Minibinder design against a Ruminococcus sigma-70 family RNA polymerase sigma factor

The binder covered a helical surface of a sigma-70 family RNA polymerase sigma factor from Ruminococcus, where tyrosine and phenylalanine rings lay alongside serines and charged, mostly acidic, side chains. All structures and binding effects described here were computed rather than measured.

Target sequence: MTGTEYSALYVRSPEKAYKKLFDTYCKYVYAIVYNKIGRIASHEDVEECVSDIFSDIFFSYDTESGYEGDLQGYVNTVSSRKAINTYHRICARISHYAEHDEEALGRLSSDIDVEKDSDKSELQKIIMGMINQLGEPDATIVIQKYYYEKKSGDIAKLLNMNAPAVRMRCKRAMSKLKEKLTEVGITL

Starting minibinder, 85 residues: NDDDDETDEERERKFEKALAVAIGLIRDFLALLEAGDPESLSLARLMRKIAISLLDYMAKKFGADNPEIIAMLEFLEESEEDLDQ

This is the structural model for those sequences.
Amino acid sequence: MTGTEYSALYVRSPEKAYKKLFDTYCKYVYAIVYNKIGRIASHEDVEECVSDIFSDIFFSYDTESGYEGDLQGYVNTVSSRKAINTYHRICARISHYAEHDEEALGRLSSDIDVEKDSDKSELQKIIMGMINQLGEPDATIVIQKYYYEKKSGDIAKLLNMNAPAVRMRCKRAMSKLKEKLTEVGITL
Amino acid sequence: NDDDDETDEERERKFEKALAVAIGLIRDFLALLEAGDPESLSLARLMRKIAISLLDYMAKKFGADNPEIIAMLEFLEESEEDLDQ
């Protein structure tokens, strides 16, 4: 299927267009992702990467006018870029564990319990301060999700909210925290 | 970029198209779940993940308190149990 054919179909029926694109490229996208990250990624990492690729294509392709006629090239570019980014994220996670044998294992399972290391304690105080500045309910959502590892459904019950609202507020709050951390030169 | 160059009609049209794709993904998920064989369930899991990721993109672009996005995400969260059968 050409990019022109896909765009024309998308205008008439976005539902039919995404089905045609997925059926055409599903195995191709899997092959690209496995080639890049299959040696270090879990099956769940691969599925997440593949799902992100397709959602990006479905959301973004029709909205960008500078991409005509080369749908396979577009799919290849998105797939390769997201796979490479996923590879680097996994490698950074692995390297962080190797650097601190005992603390890395503890940190993987619970971030809140890393209070005995004084350097990490100062960083955690800074992060907690930024979390508290989010205000409620966002501060509680972030604390419950990342320090107590609760699912959004459980947090929703705790706060008398619905789960999609909790997930959305958490996503916004994490975006704000990342921005604040970048402003002070902290990269996690 | 998106905010400066879009009309209200253009933004609404983009939302309606993305929503049609999300609804279609959910329909495909349900059909695959009903089929129930291991290959169909594997594909259903992938379709669910794509739908969630698309709805997250839509929430970022069009507003996190959109009731249609919230309803579909809630449905997809509740459906996770059906895949573990």

At the start, the binder met this surface with its first and second helices. Each variant was made from the best design so far, called the working design, and compared with it.

Carrying methionine 47 to valine, the binder was predicted to bind far worse than the working design. The methionine, on helix 2, had rested against target Phe22, and the variant could not be placed reliably on the target. Valine is shorter and less suited to a helix, so it may have failed to reach the ring.

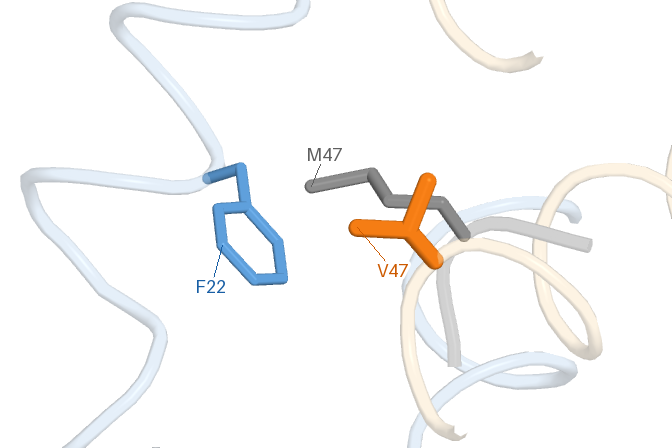
Methionine 47 to valine beside target Phe22, with the old side chain in gray, the new one in orange and the target in blue. Each close-up shows one of several predicted models, with close polar atoms joined by dashes; the description keeps to bonds found in a majority of the models.

For serine 53 to tyrosine with leucine 73 to tryptophan, the prediction was greatly reduced binding. Ser53 on helix 2 had hydrogen-bonded to target Asp52 and Ser55, while Leu73 on helix 3 had no lasting contact. No dependable bound structure emerged. A bulky ring may have crowded the polar site, although the tryptophan could also have disturbed the binder's fold.

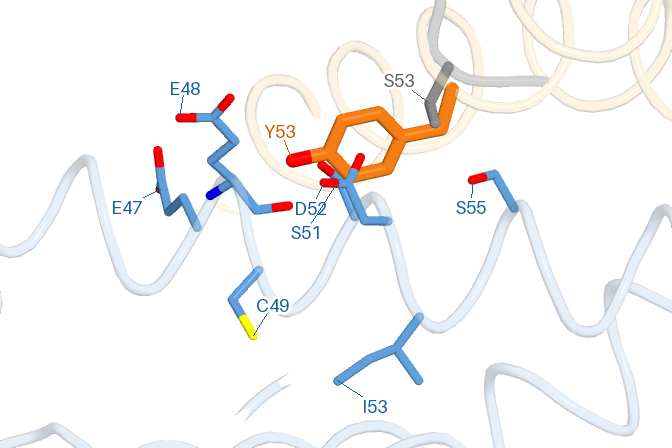
Serine 53 to tyrosine, with target Glu48, Ser51, Asp52 and Ser55.

Predicted binding after alanine 59 to tyrosine was weaker. This helix 2 alanine had not consistently touched the target, and the variant's placement was uncertain, so the contacts did not explain the loss.

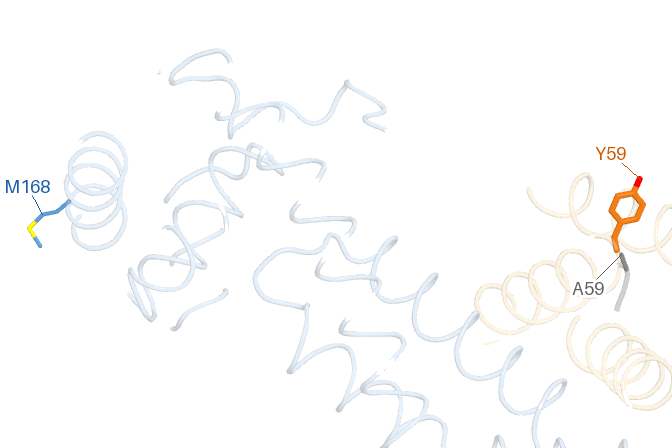
Alanine 59 to tyrosine, with target Met168.

Together, lysine 49 to asparagine and phenylalanine 62 to valine pushed predicted binding downward. On helix 2, Lys49 had lain against target Glu47, and Phe62 against target Phe59. The variant had no clear binding position. Losing either a positive charge near an acid or a contact between rings could have been responsible.

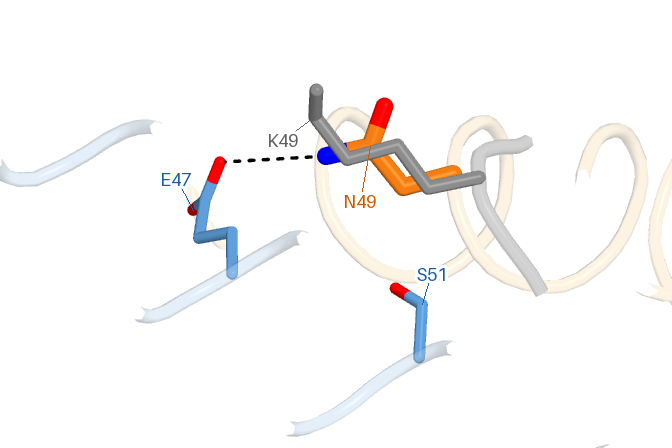
Lysine 49 to asparagine, with target Glu47 and Ser51.

What serine 53 to arginine produced was tighter predicted binding. In place of the serine's hydrogen bonds to target Asp52 and Ser55, the arginine formed salt bridges with Glu48 and Asp52 and a hydrogen bond to Ser51. Binder Tyr57 also gained a hydrogen bond to target Asp52. A long, positive side chain apparently suited this acidic stretch, and the variant became the working design.

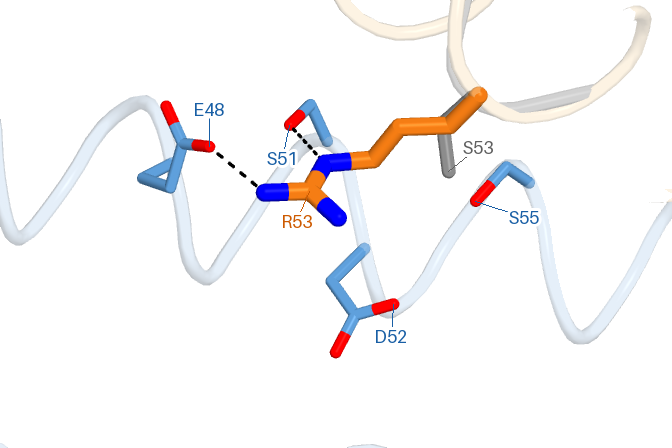
Serine 53 to arginine, with target Glu48, Ser51, Asp52 and Ser55.

With arginine 45 to histidine and arginine 53 to isoleucine, the binder was expected to bind far worse. Arg45 on helix 2 had only grazed target Glu47, whereas Arg53 had paired with Glu48 and Asp52. The complex could not be modelled with confidence. Isoleucine cannot form salt bridges, which made it the likelier cause, though the changes were not separated.

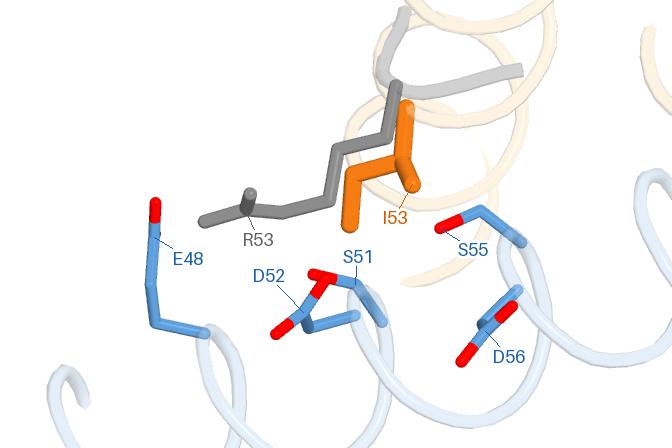
Arginine 53 to isoleucine, with target Glu48, Ser51, Asp52, Ser55 and Asp56.

The prediction for glycine 24 to isoleucine with serine 42 to methionine was sharply reduced binding. The backbone of Gly24 on helix 1 had hydrogen-bonded to target Tyr18, and Ser42 on helix 2 had just brushed target Glu47. The variant found no convincing fit. A branched side chain may have lacked room where glycine had allowed a close approach, but the methionine could have contributed.

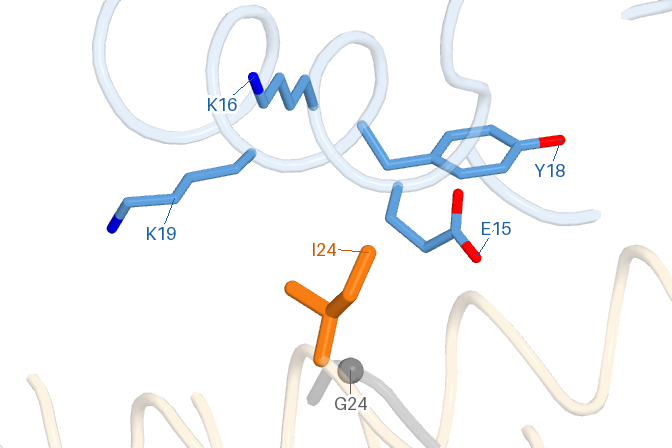
Glycine 24 to isoleucine, with target Glu15, Lys16, Tyr18 and Lys19.

Modelled binding after leucine 43 to arginine and leucine 54 to isoleucine, both on helix 2, was far stronger. Arg43 kept the leucine's contact with target Phe22 and added a salt bridge to Asp23, as suits a side chain with a hydrocarbon stem and a charged tip. Ile54 touched target Phe58 as well as the Phe59 that leucine had reached.

The binder also shifted. Its Ala18 met target Phe58, its Asp28 lay against Lys19, and its Arg45 formed a salt bridge with Glu47, while binder Gly24, Leu25 and Asp28 lost their hydrogen bonds to target Tyr18. Neither change could be credited alone, and both entered the working design.

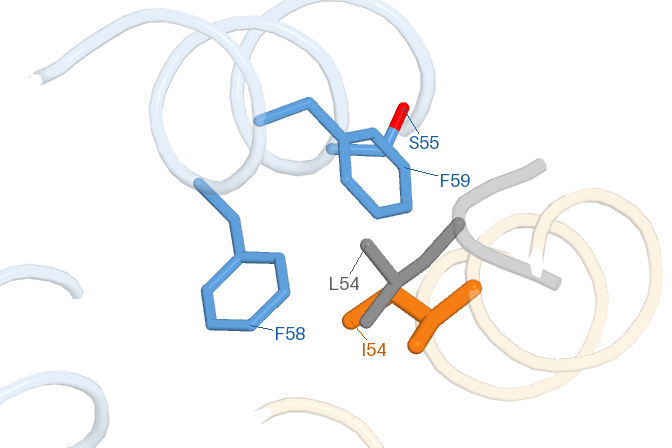
Leucine 54 to isoleucine, with target Ser55, Phe58 and Phe59.

Arginine 43 to isoleucine with isoleucine 50 to histidine drove predicted binding steeply downward. Arg43 had paired with target Asp23, and Ile50, midway along helix 2, had nestled among target Tyr18, Phe22, Ser51 and Phe54. No trustworthy complex resulted. Removing the salt bridge, putting a polar ring into a largely aromatic site, or both could account for this.

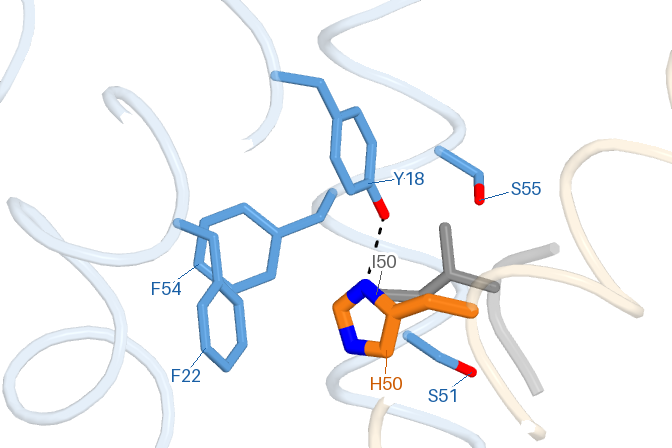
Isoleucine 50 to histidine, with target Tyr18, Phe22, Ser51 and Phe54.

What alanine 18 to glycine and arginine 53 to leucine produced was much weaker computed binding. Ala18 on helix 1 had touched target Phe58, and Arg53 had bonded to Glu48, Ser51 and Asp52. The variant's position was unresolved. Glycine removes a methyl group and tends to loosen helices, and leucine offers no charge to the acids, so either may have hurt.

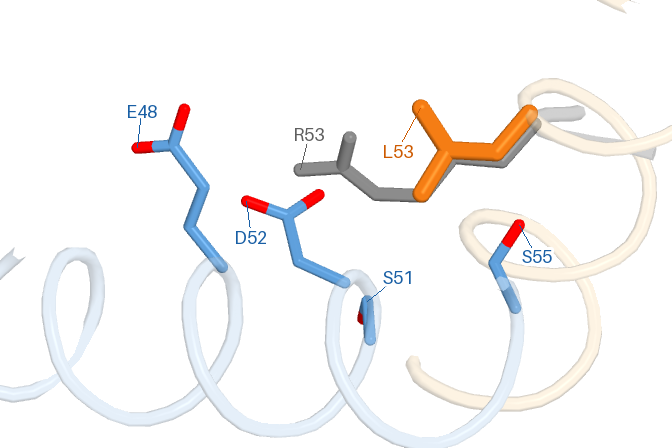
Arginine 53 to leucine, with target Glu48, Ser51, Asp52 and Ser55.

Carrying valine 21 to tryptophan and serine 42 to asparagine, the binder was predicted to bind much worse. Val21 on helix 1 had fitted against target Pro14, Tyr18 and Phe58, while Ser42 had scarcely reached Glu47. There was no reliable arrangement to inspect, but tryptophan was plausibly too large for the valine's space. The asparagine's share was unknown.

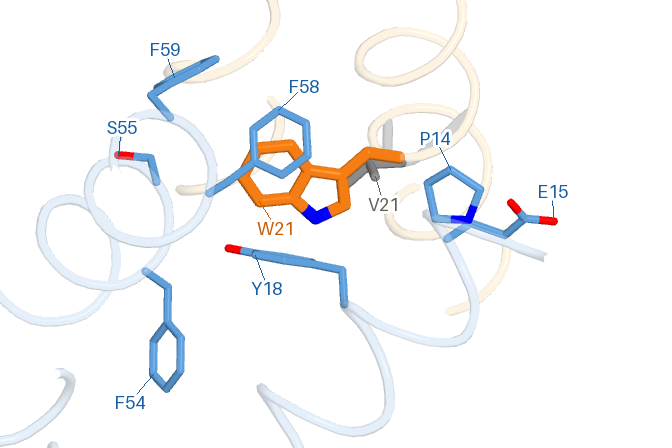
Valine 21 to tryptophan, with target Pro14, Tyr18, Phe54 and Phe58.

For isoleucine 50 to threonine, the prediction was reduced binding. Threonine still touched target Tyr18 and Phe22 but no longer Ser51 or Phe54. The binder moved, bringing its Ile54 against target Tyr18 and Ser55, while its Lys49 left Ser51 and its Arg53 left Ser55. The smaller, more polar side chain probably filled the aromatic site less well.

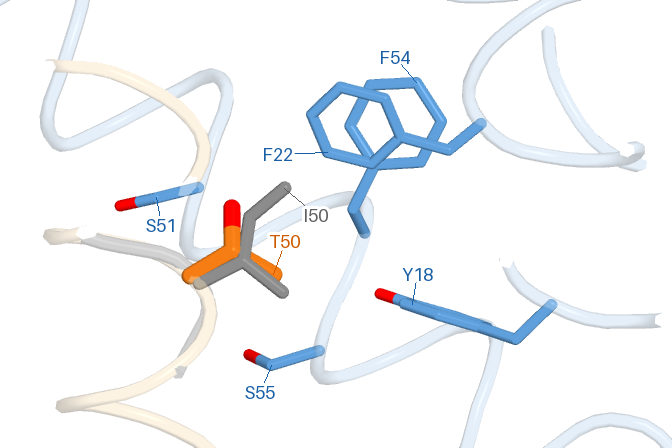
Isoleucine 50 to threonine, with target Tyr18, Phe22, Ser51 and Phe54.

Computed binding after aspartate 28 to glutamate and tyrosine 57 to arginine was stronger. On helix 1, Asp28 had merely leaned on target Lys19, and the longer glutamate formed a salt bridge with it. On helix 2, Arg57 kept the tyrosine's contact with target Phe59 and added a salt bridge to Asp56. Binder Ile54 gained contact with target Tyr18 and Ser55, and binder Lys49 lost Ser51. Better charge pairing likely helped, though neither change was tested alone. Both were carried into the working design.

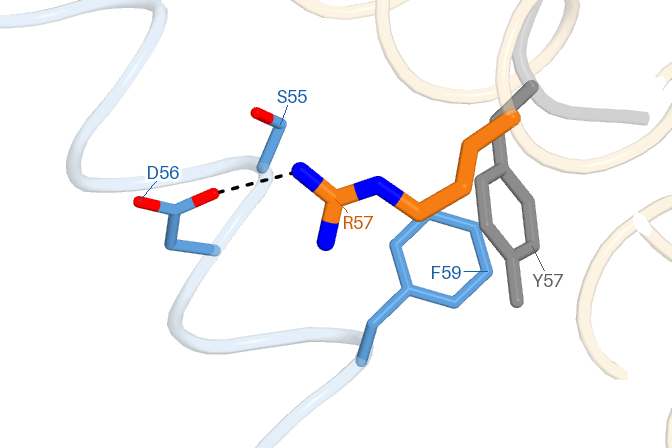
Tyrosine 57 to arginine, with target Ser55, Asp56 and Phe59.

Isoleucine 50 to threonine with lysine 61 to arginine pushed expected binding downward. Binder position 61 on helix 2 had no persistent contact before or after, while Thr50 retained only target Tyr18 of the isoleucine's partners. Binder Glu28 lost its salt bridge to target Lys19, and binder Leu46 lost target Tyr30. Binder Arg43 no longer sat near the like charge of target Lys19, but any relief seemed too small to compensate.

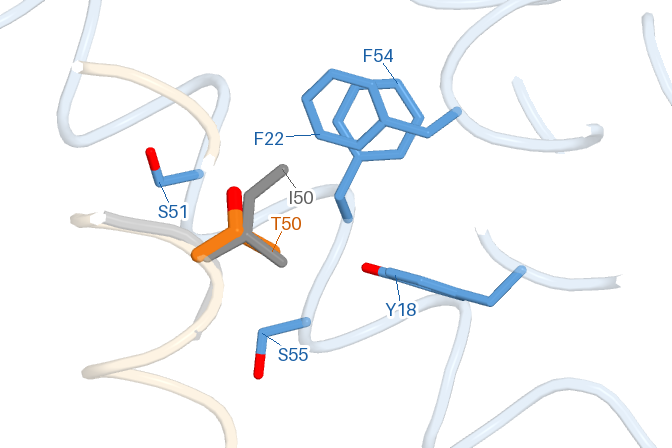
Isoleucine 50 to threonine among target Tyr18, Phe22, Ser51, Phe54 and Ser55.

What aspartate 5 to glycine with isoleucine 50 to threonine produced was weaker predicted binding. Binder position 5, in a loop, made no regular contact in either form. Thr50 again kept only target Tyr18, binder Leu46 lost target Tyr30, and binder Arg43 was no longer close to target Lys19. Since threonine had also lowered predicted binding on its own, it was the probable cause.

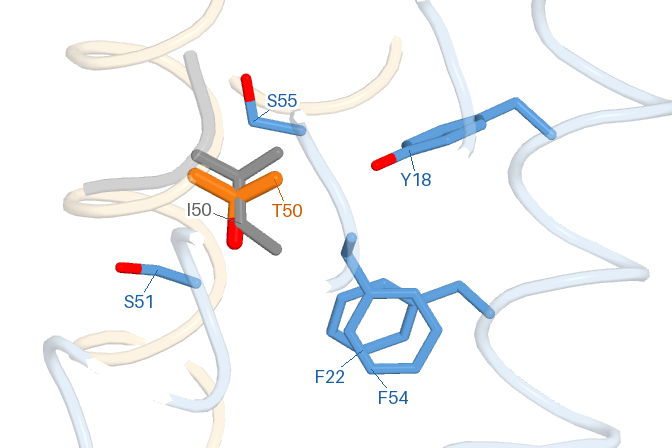
Isoleucine 50 to threonine, shown with target Tyr18, Phe22, Ser51 and Phe54.

The best design overall combined serine 53 to arginine, leucine 43 to arginine, leucine 54 to isoleucine, aspartate 28 to glutamate and tyrosine 57 to arginine. It was predicted to bind far better than the start, with a confidently modelled interface.

Final sequence: NDDDDETDEERERKFEKALAVAIGLIREFLALLEAGDPESLSRARLMRKIAIRILDRMAKKFGADNPEIIAMLEFLEESEEDLDQ

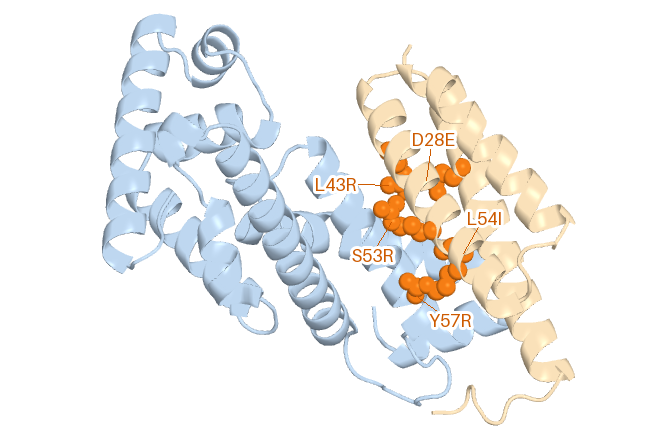
The whole final complex, with the target in pale blue, the binder in pale orange and the side chains that differ from the start as orange spheres.

The predictions favored a closely fitted nonpolar center over the target's rings. Binder Ile50 covered target Tyr18, Phe22 and Phe54, and Met47 lay on Phe22, with single changes supporting both choices. Binder Ala18, Val21 and Ile54 met target Phe58, and Leu25 and Leu46 touched Tyr18 and Tyr30, respectively.

Around that center, they favored long side chains of complementary charge. The clearest case was binder Arg53 against target Glu48 and Asp52. Paired changes also supported binder Arg43, Arg57 and Glu28, facing target Asp23, Asp56 and Lys19 in that order, and the retained Lys49 paired with target Glu44 and Glu48. The predictions argued against a short, branched residue at binder position 47 and a polar one at 50. Less certainly, because those changes came in pairs, they also argued against bulk at 21 or 24 and a hydrophobic or aromatic side chain at 53.